The target was an IclR-ED domain-containing protein from Gluconobacter, possibly a single domain of it. Its site comprised an exposed strand edge and a largely hydrophobic surface between the sheet and a helix.

Target sequence: MFQETHETVDFSTVYGKEVTFIEKIHSDQEIRVVPKSGRPMPLHAMSNGKAMLSMMSKSEIQSLLGSQPLKMTPHTKTNVKDILNEIETVKATGYAYDFEEHSEGVCCIASPIVIPGHRPYAISITVPFFRFKKNIPLFQESLNRCKNKIELF

Starting 88-residue minibinder: NDDDDDIETFEITLKGRPFTIERTRFPPFDESPRKLKLIALFLFYVIYLPPFGVPDEEVDEQFSEFDDVPDEDLLDYVLEYFRERSNQ

Modelled complex:
Amino acid sequence: MFQETHETVDFSTVYGKEVTFIEKIHSDQEIRVVPKSGRPMPLHAMSNGKAMLSMMSKSEIQSLLGSQPLKMTPHTKTNVKDILNEIETVKATGYAYDFEEHSEGVCCIASPIVIPGHRPYAISITVPFFRFKKNIPLFQESLNRCKNKIELF
Amino acid sequence: NDDDDDIETFEITLKGRPFTIERTRFPPFDESPRKLKLIALFLFYVIYLPPFGVPDEEVDEQFSEFDDVPDEDLLDYVLEYFRERSNQ
């Protein structure tokens, strides 16, 4: 994954109502995403969060989202029905997306990591917006390869 | 982040190229053998998996060197494996 993408890659879980990173491998590119500390990490605005929501029931998702999902950028989805519809697409395709929904100028793609009897996990790739759309097929294939290897154990 | 005691940062080198890794110890931190195994699998395959068109089986064969390693020790063995293959 990292050798073909050179983008920031992370392994994450849900803690409370937010995304929590377990392990992060930083991009080695000069133009790269540098996280700002202290930002909220809402599940509905992040690709890894959406990937982990796709492993949950509709009632569990609604409980975690609440009635007023936080707006992080002009692109954040805050309507609960629209968020639930997006999560159904994640369930069907195996990929979750964040197009500048958490931070302007930043895009992400993630896959759920399904380990029977474990809490939800996700692997994600975080990319500056100008490198993202053209490389989606590469990112999907890289995520799928790593997901398949990790889920075998 | 705001809680520096919850973040560990280190660097590994592969093929003359450094990789910066951040590990979060979030409360409650679960050091169970299964979680440590998942972190080891993540690091090994995300970093070491070859580019497209190179067979994955060679990487699986190299990972099989850890088949007898207890789950609780696997992360340390994978990190040592990377250190031995660095140009340090």
């Amino acid at each position: 994954m990292f050798q073909e993408t050179h983008e920031t890659v992370d392994f994450s879980t849900v803690y409370g109502k937010e995304v929590t990173f377990i392990e992060k491998i930083h991009s080695d590119q000069e133009i790269r995403v540098v996280p700002k500390s202290g930002r909220p990490m809402p599940l509905h605005a992040m690709s890894n969060g959406k990937a982990m929501l796709s492993m949950m029931s509709k009632s569990e998702i609604q409980s975690l989202l609440g009635s007023q999902p936080l707006k992080m950028t002009p692109h954040t989805k805050t309507n609960v029905k629209d968020i639930l519809n997006e999560i159904e697409t994640v369930k069907a395709t195996g990929y979750a997306y964040d197009f500048e929904e958490h931070s302007e100028g930043v895009c992400c793609i993630a896959s759920p990591i399904v380990i029977p009897g474990h809490r939800p996990y996700a692997i994600s790739i975080t990319v500056p917006f100008f490198r993202f759309k053209k490389n989606i097929p590469l990112f999907q294939e890289s995520l799928n390869r790593c997901k398949n290897k990790i889920e075998l154990f | 982040n705001d809680d520096d005691d919850d973040i560990e940062t280190f660097e590994i080198t592969l093929k003359g190229r450094p990789f910066t890794i951040e590990r979060t110890r979030f409360p409650p931190f679960d050091e169970s053998p299964r979680k440590l195994k998942l972190i080891a699998l993540f690091l090994f395959y995300v970093i070491y998996l070859p580019p497209f068109g190179v067979p994955d089986e060679e990487v699986d064969e190299q990972f099989s060197e850890f088949d007898d390693v207890p789950d609780e020790d696997l992360l340390d063995y994978v990190l040592e494996y990377f250190r031995e293959r660095s140009n340090q």

The binder's second strand paired with target residues Ile22 to His26, and its first helix lay across the hydrophobic surface. None of these binders was made or assayed, so all structures and outcomes are predictions.

## Design 1: Phe42Tyr

Binder Phe42, in the first helix, sat among target residues including Val9, Phe11, Ile25, Ile123 and Ile150. With tyrosine there, the design ranked far below the start and could not be placed reliably. The pocket probably could not accommodate a buried hydroxyl.

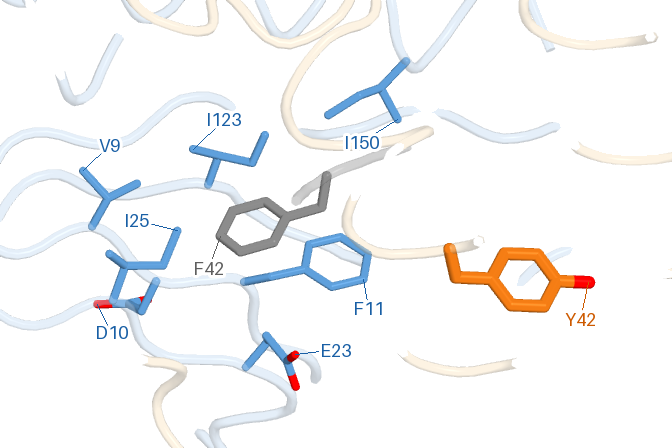
Phe42Tyr overlaid on the earlier pose, with the old side chain gray, the new one orange and target residues including Phe11, Ile25 and Ile123 blue. The close-ups each come from a single predicted structure, whose polar contacts are dashed; some don't hold up in repeat predictions, and the text doesn't count them.

## Design 2: Thr24Leu+Pro27Phe

Binder Thr24, on the pairing strand, hydrogen-bonded to the backbones of target Phe21 and Ile22, while the backbone of loop residue Pro27 bonded to target Tyr15. The pair ranked better and was carried forward. Of those bonds only the one to Ile22 remained, and Phe27 now lay against that residue. Added hydrophobic contact may explain the gain, though neither replacement was tried alone.

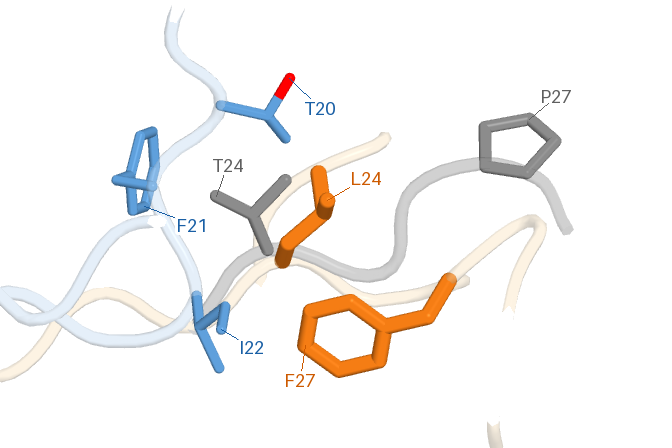
Thr24Leu+Pro27Phe beside target Thr20, Phe21 and Ile22.

## Design 3: Phe19Val+Asp60Pro

Binder Phe19, on the strand, touched target Phe2, and Asp60, in the second helix, formed a salt bridge with target Lys149. Predicted affinity was lower than for design 2. Val19 still reached Phe2, but Pro60 made no lasting contact, and binder Asp56 lost its salt bridge to target Arg145. Proline may have disturbed the helix as well as removing a charge.

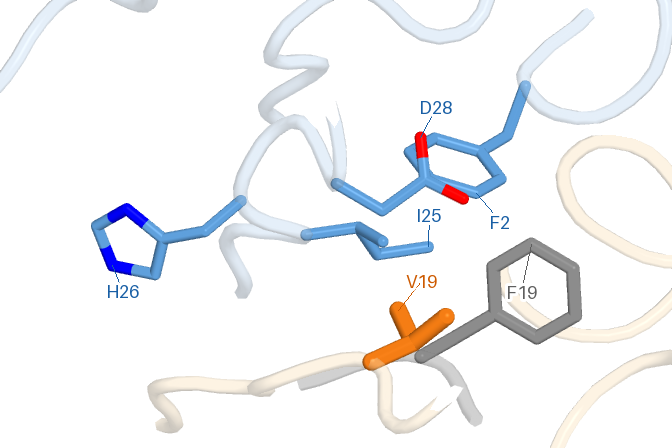
Phe19Val with target Phe2, Ile25, His26 and Asp28.

## Design 4: Thr20Ser

Binder Thr20 paired backbones with target His26 and rested against it. Serine ranked lower than design 2, although it kept both interactions. The contacts did not explain this, but serine's weaker preference for strands might.

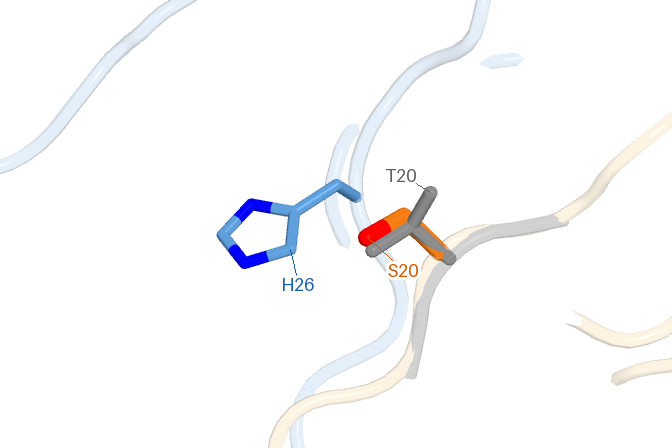
Thr20Ser next to target His26.

## Design 5: Phe19Lys+Phe27Val

The binder's Phe19 and Phe27 contacted target Phe2 and Ile22, respectively. Replacing both gave a far poorer predicted binder than design 2, with no dependable pose. Losing aromatic cover near both ends of the strand was a plausible cause.

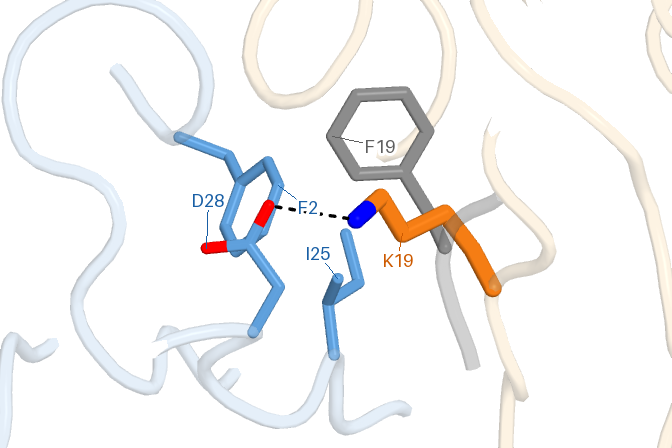
Phe19Lys with target Phe2, Ile25 and Asp28.

## Design 6: Leu24Asp+Phe29Tyr

Binder Leu24 paired with the backbone of target Ile22, and loop residue Phe29 met target Thr13 and Arg119. This design ranked far worse than design 2, and its placement was uncertain. Aspartate, charged and poorly suited to strands, was the likelier cause, but the tyrosine could have contributed.

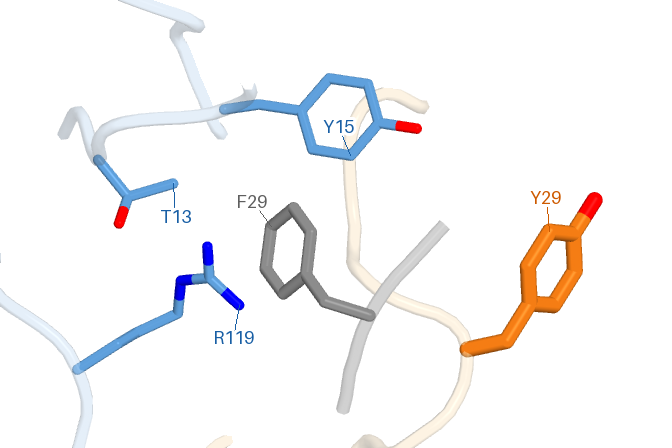
Phe29Tyr overlaid on the earlier pose, near target Thr13, Tyr15 and Arg119.

## Design 7: Pro18Tyr+Leu43Arg

Binder Pro18, on the strand, only grazed target Asp28, while Leu43, in the first helix, touched target Glu23. The result ranked lower than design 2 and yielded no trustworthy complex. Arginine may have fitted poorly between helix and sheet despite the nearby acid, though its effect was not isolated.

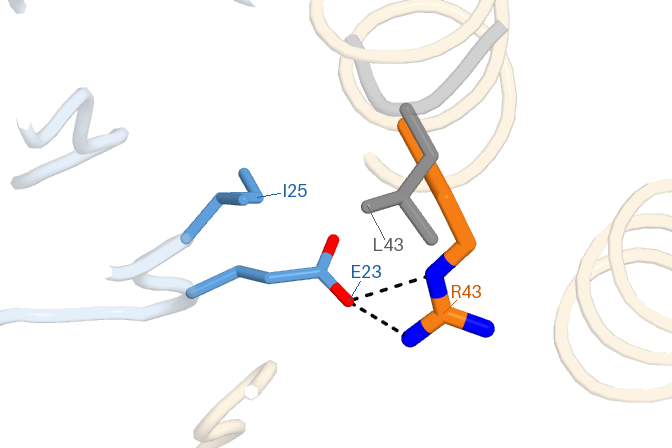
Leu43Arg near target Glu23 and Ile25.

## Design 8: Leu38Phe

In the binder's first helix, Leu38 nestled among target Phe11, Ile115, Tyr121 and Phe153. Phenylalanine made a poorer predicted binder than design 2. The ring reached Ile150 but lost Phe11 and Tyr121, and binder Phe42 lost target Val9, suggesting that the extra bulk unsettled the helix's fit.

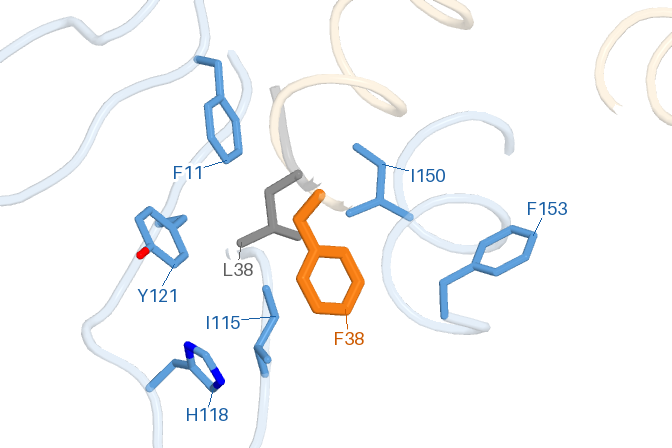
Leu38Phe among target Phe11, Ile115, Tyr121, Ile150 and Phe153.

## Design 9: Phe19Asn+Ile21Thr

Along the binder's strand, Phe19 touched target Phe2 and Ile21 touched target Glu23. Predicted affinity was far lower than for design 2, and no reliable pose emerged. The smaller, polar side chains probably removed packing that supported the strand.

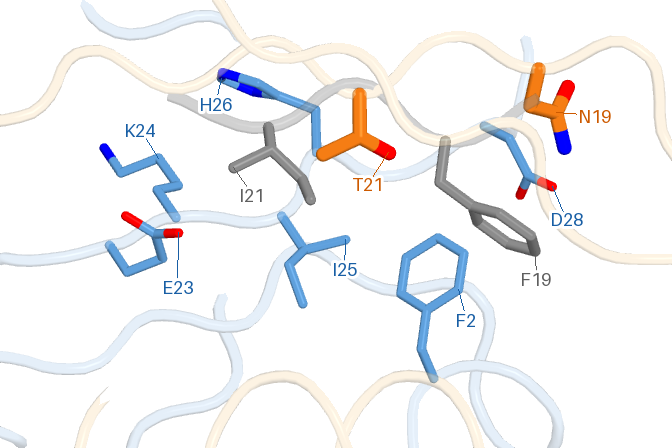
Phe19Asn+Ile21Thr overlaid on the earlier pose, with target Phe2, Glu23 and Ile25.

## Design 10: Leu38Asp+Tyr45Leu

Binder Leu38 occupied the hydrophobic patch around target Ile115, and Tyr45, further along the helix, leaned on target Lys149. The pair ranked far below design 2, with no credible binding geometry. Burying a charge at position 38 was the likely problem, although losing the tyrosine ring may also have mattered.

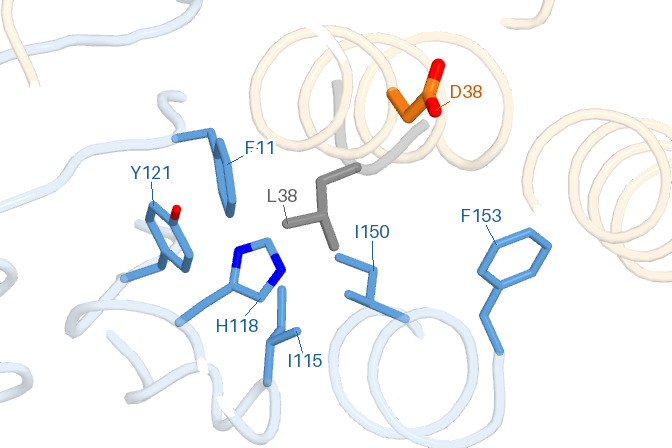
Leu38Asp among target Phe11, Ile115, Tyr121 and Phe153.

## Design 11: Lys35Ala+Pro50Tyr

Near opposite ends of the binder's first helix, Lys35 had no persistent target contact, and the backbone of Pro50 hydrogen-bonded to target Arg145. This design ranked far higher than design 2 and became the best design so far.

The pose shifted. Tyr50 lay against target Phe2, Glu4 and Ser142 and hydrogen-bonded to Ser142 and the backbone of Gln3. Ala35 touched target Tyr121, which gained a hydrogen bond from binder Glu31, and binder Arg17 formed a salt bridge with Glu4. Tyrosine may have anchored one end of the helix while the small alanine let the other approach, but their contributions were not separated.

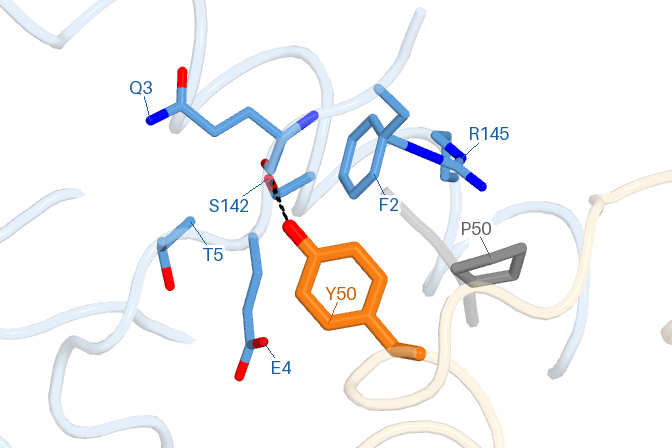
Pro50Tyr with target Phe2, Gln3, Glu4, Ser142 and Arg145.

## Design 12: Leu43Phe+Phe63Ala

Binder Leu43 contacted target Glu23 and Ile25, and Phe63, in the second helix, covered target Lys149 and Phe153. Compared with design 11, this one ranked far worse. Phe43 lost Ile25, and Ala63 no longer engaged the target. Crowding at one position and a gap at the other could each have been responsible.

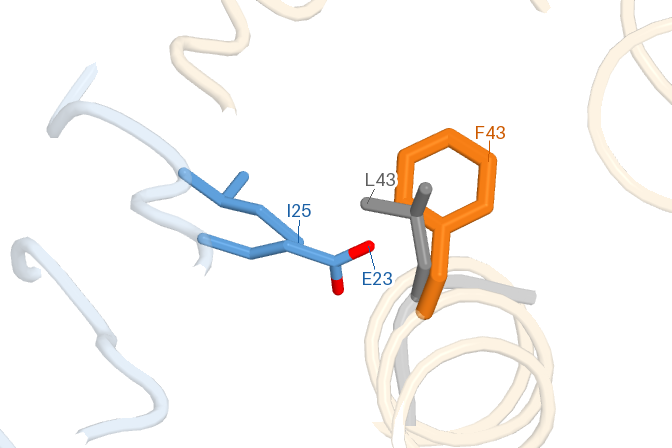
Leu43Phe beside target Glu23 and Ile25.

## Design 13: Ile39Lys+Ile47Val

From the binder's first helix, Ile39 reached target Phe11, Ile22 and Glu23, and Ile47 reached Ile25. Predicted affinity fell far below that of design 11. Val47 retained Ile25, but Lys39 kept only Ile22, and binder Glu31 and Ala35 lost target Tyr121. A charge facing the hydrophobic sheet seemed the more likely cause.

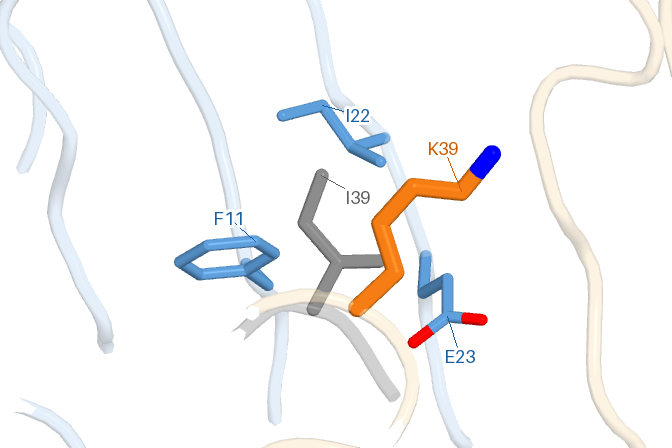
Ile39Lys with target Phe11, Ile22 and Glu23.

## Design 14: Arg34His+Ile47Tyr

Binder Arg34, early in the first helix, touched target Ile115 and hydrogen-bonded to the backbones of Glu151 and Phe153, while Ile47 met target Ile25. The design ranked far lower than design 11. Tyr47 kept Ile25 and added a hydrogen bond to target Glu23, but His34 held no stable contact. Histidine was probably too short, and tyrosine's bulk may have added strain.

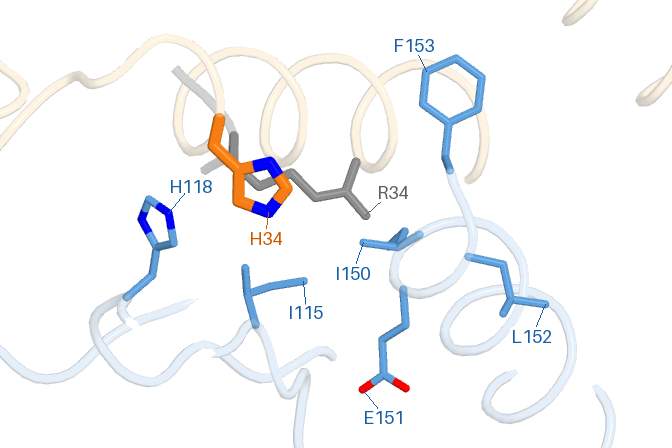
Arg34His near target Ile115, His118, Glu151 and Phe153.

## Design 15: Asp4Glu+Leu38Met

Asp4, in the binder's N-terminal loop, brushed target Ser37, and Leu38 contacted target Ile115, Ile150 and Glu151. Predicted affinity was essentially unchanged from design 11, and neither replacement was kept. Glu4 of the binder had no regular partner, while Met38 also reached target Phe11 and Ile113. A flexible hydrophobic chain apparently fitted, but its extra contacts brought no evident gain.

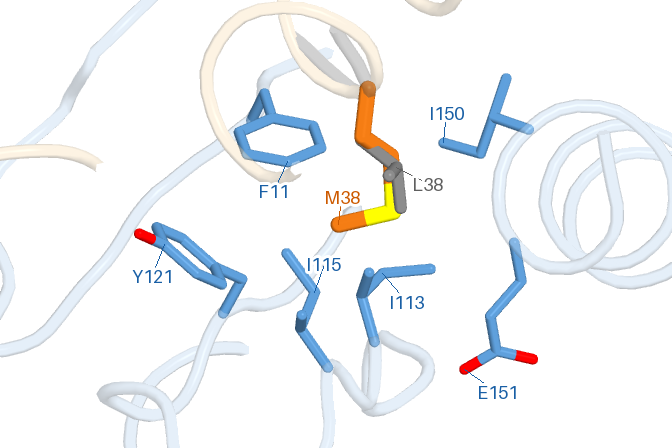
Leu38Met among target Phe11, Ile113, Ile115 and Ile150.

## Design 16: Pro18Arg

Binder Pro18 had no sustained contact with the target in design 11. Arginine ranked higher and was kept. It made no lasting contact either, so the interface did not explain the gain. Removing proline may have favored the strand, or the positive charge may have suited nearby acidic residues.

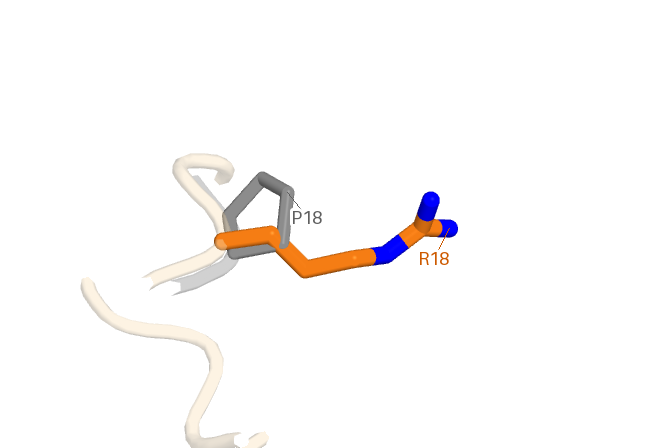
Pro18Arg, with no target residue close enough to be drawn.

## The final design and what the predictions favor

Design 16 was the best overall and ranked far above the start. It carried Pro18Arg+Thr24Leu+Pro27Phe+Lys35Ala+Pro50Tyr.

Final sequence: NDDDDDIETFEITLKGRRFTIERLRFFPFDESPRALKLIALFLFYVIYLYPFGVPDEEVDEQFSEFDDVPDEDLLDYVLEYFRERSNQ

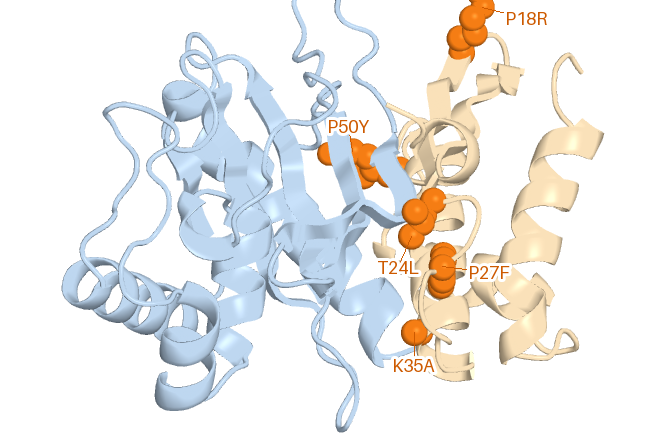
The final complex, with the target pale blue, the binder pale orange and side chains that differ from the start as orange spheres.

The predictions favored a binder strand paired with the target's edge through positions 20, 22 and 24, with threonine over serine at 20 and arginine over proline at 18. Leu24 and Phe27 together covered target Ile22.

Along the binder's first helix, they favored Phe42 in the central pocket, leucine or methionine at 38, and aliphatic side chains at 39, 43 and 47. A small Ala35 against target Tyr121, combined with a hydrogen-bonding Tyr50 near target Ser142, gave the largest gain. Binder Phe19, Arg34, Asp60 and Phe63 appeared worth keeping, though each was replaced only alongside another residue.

The predictions argued against a hydroxyl at binder position 42 and an aromatic ring at 38. Less directly, the paired replacements argued against charges at 24, 38, 39 or 43, polar residues at 19 and 21, bulky rings at 43 or 47, and proline at 60.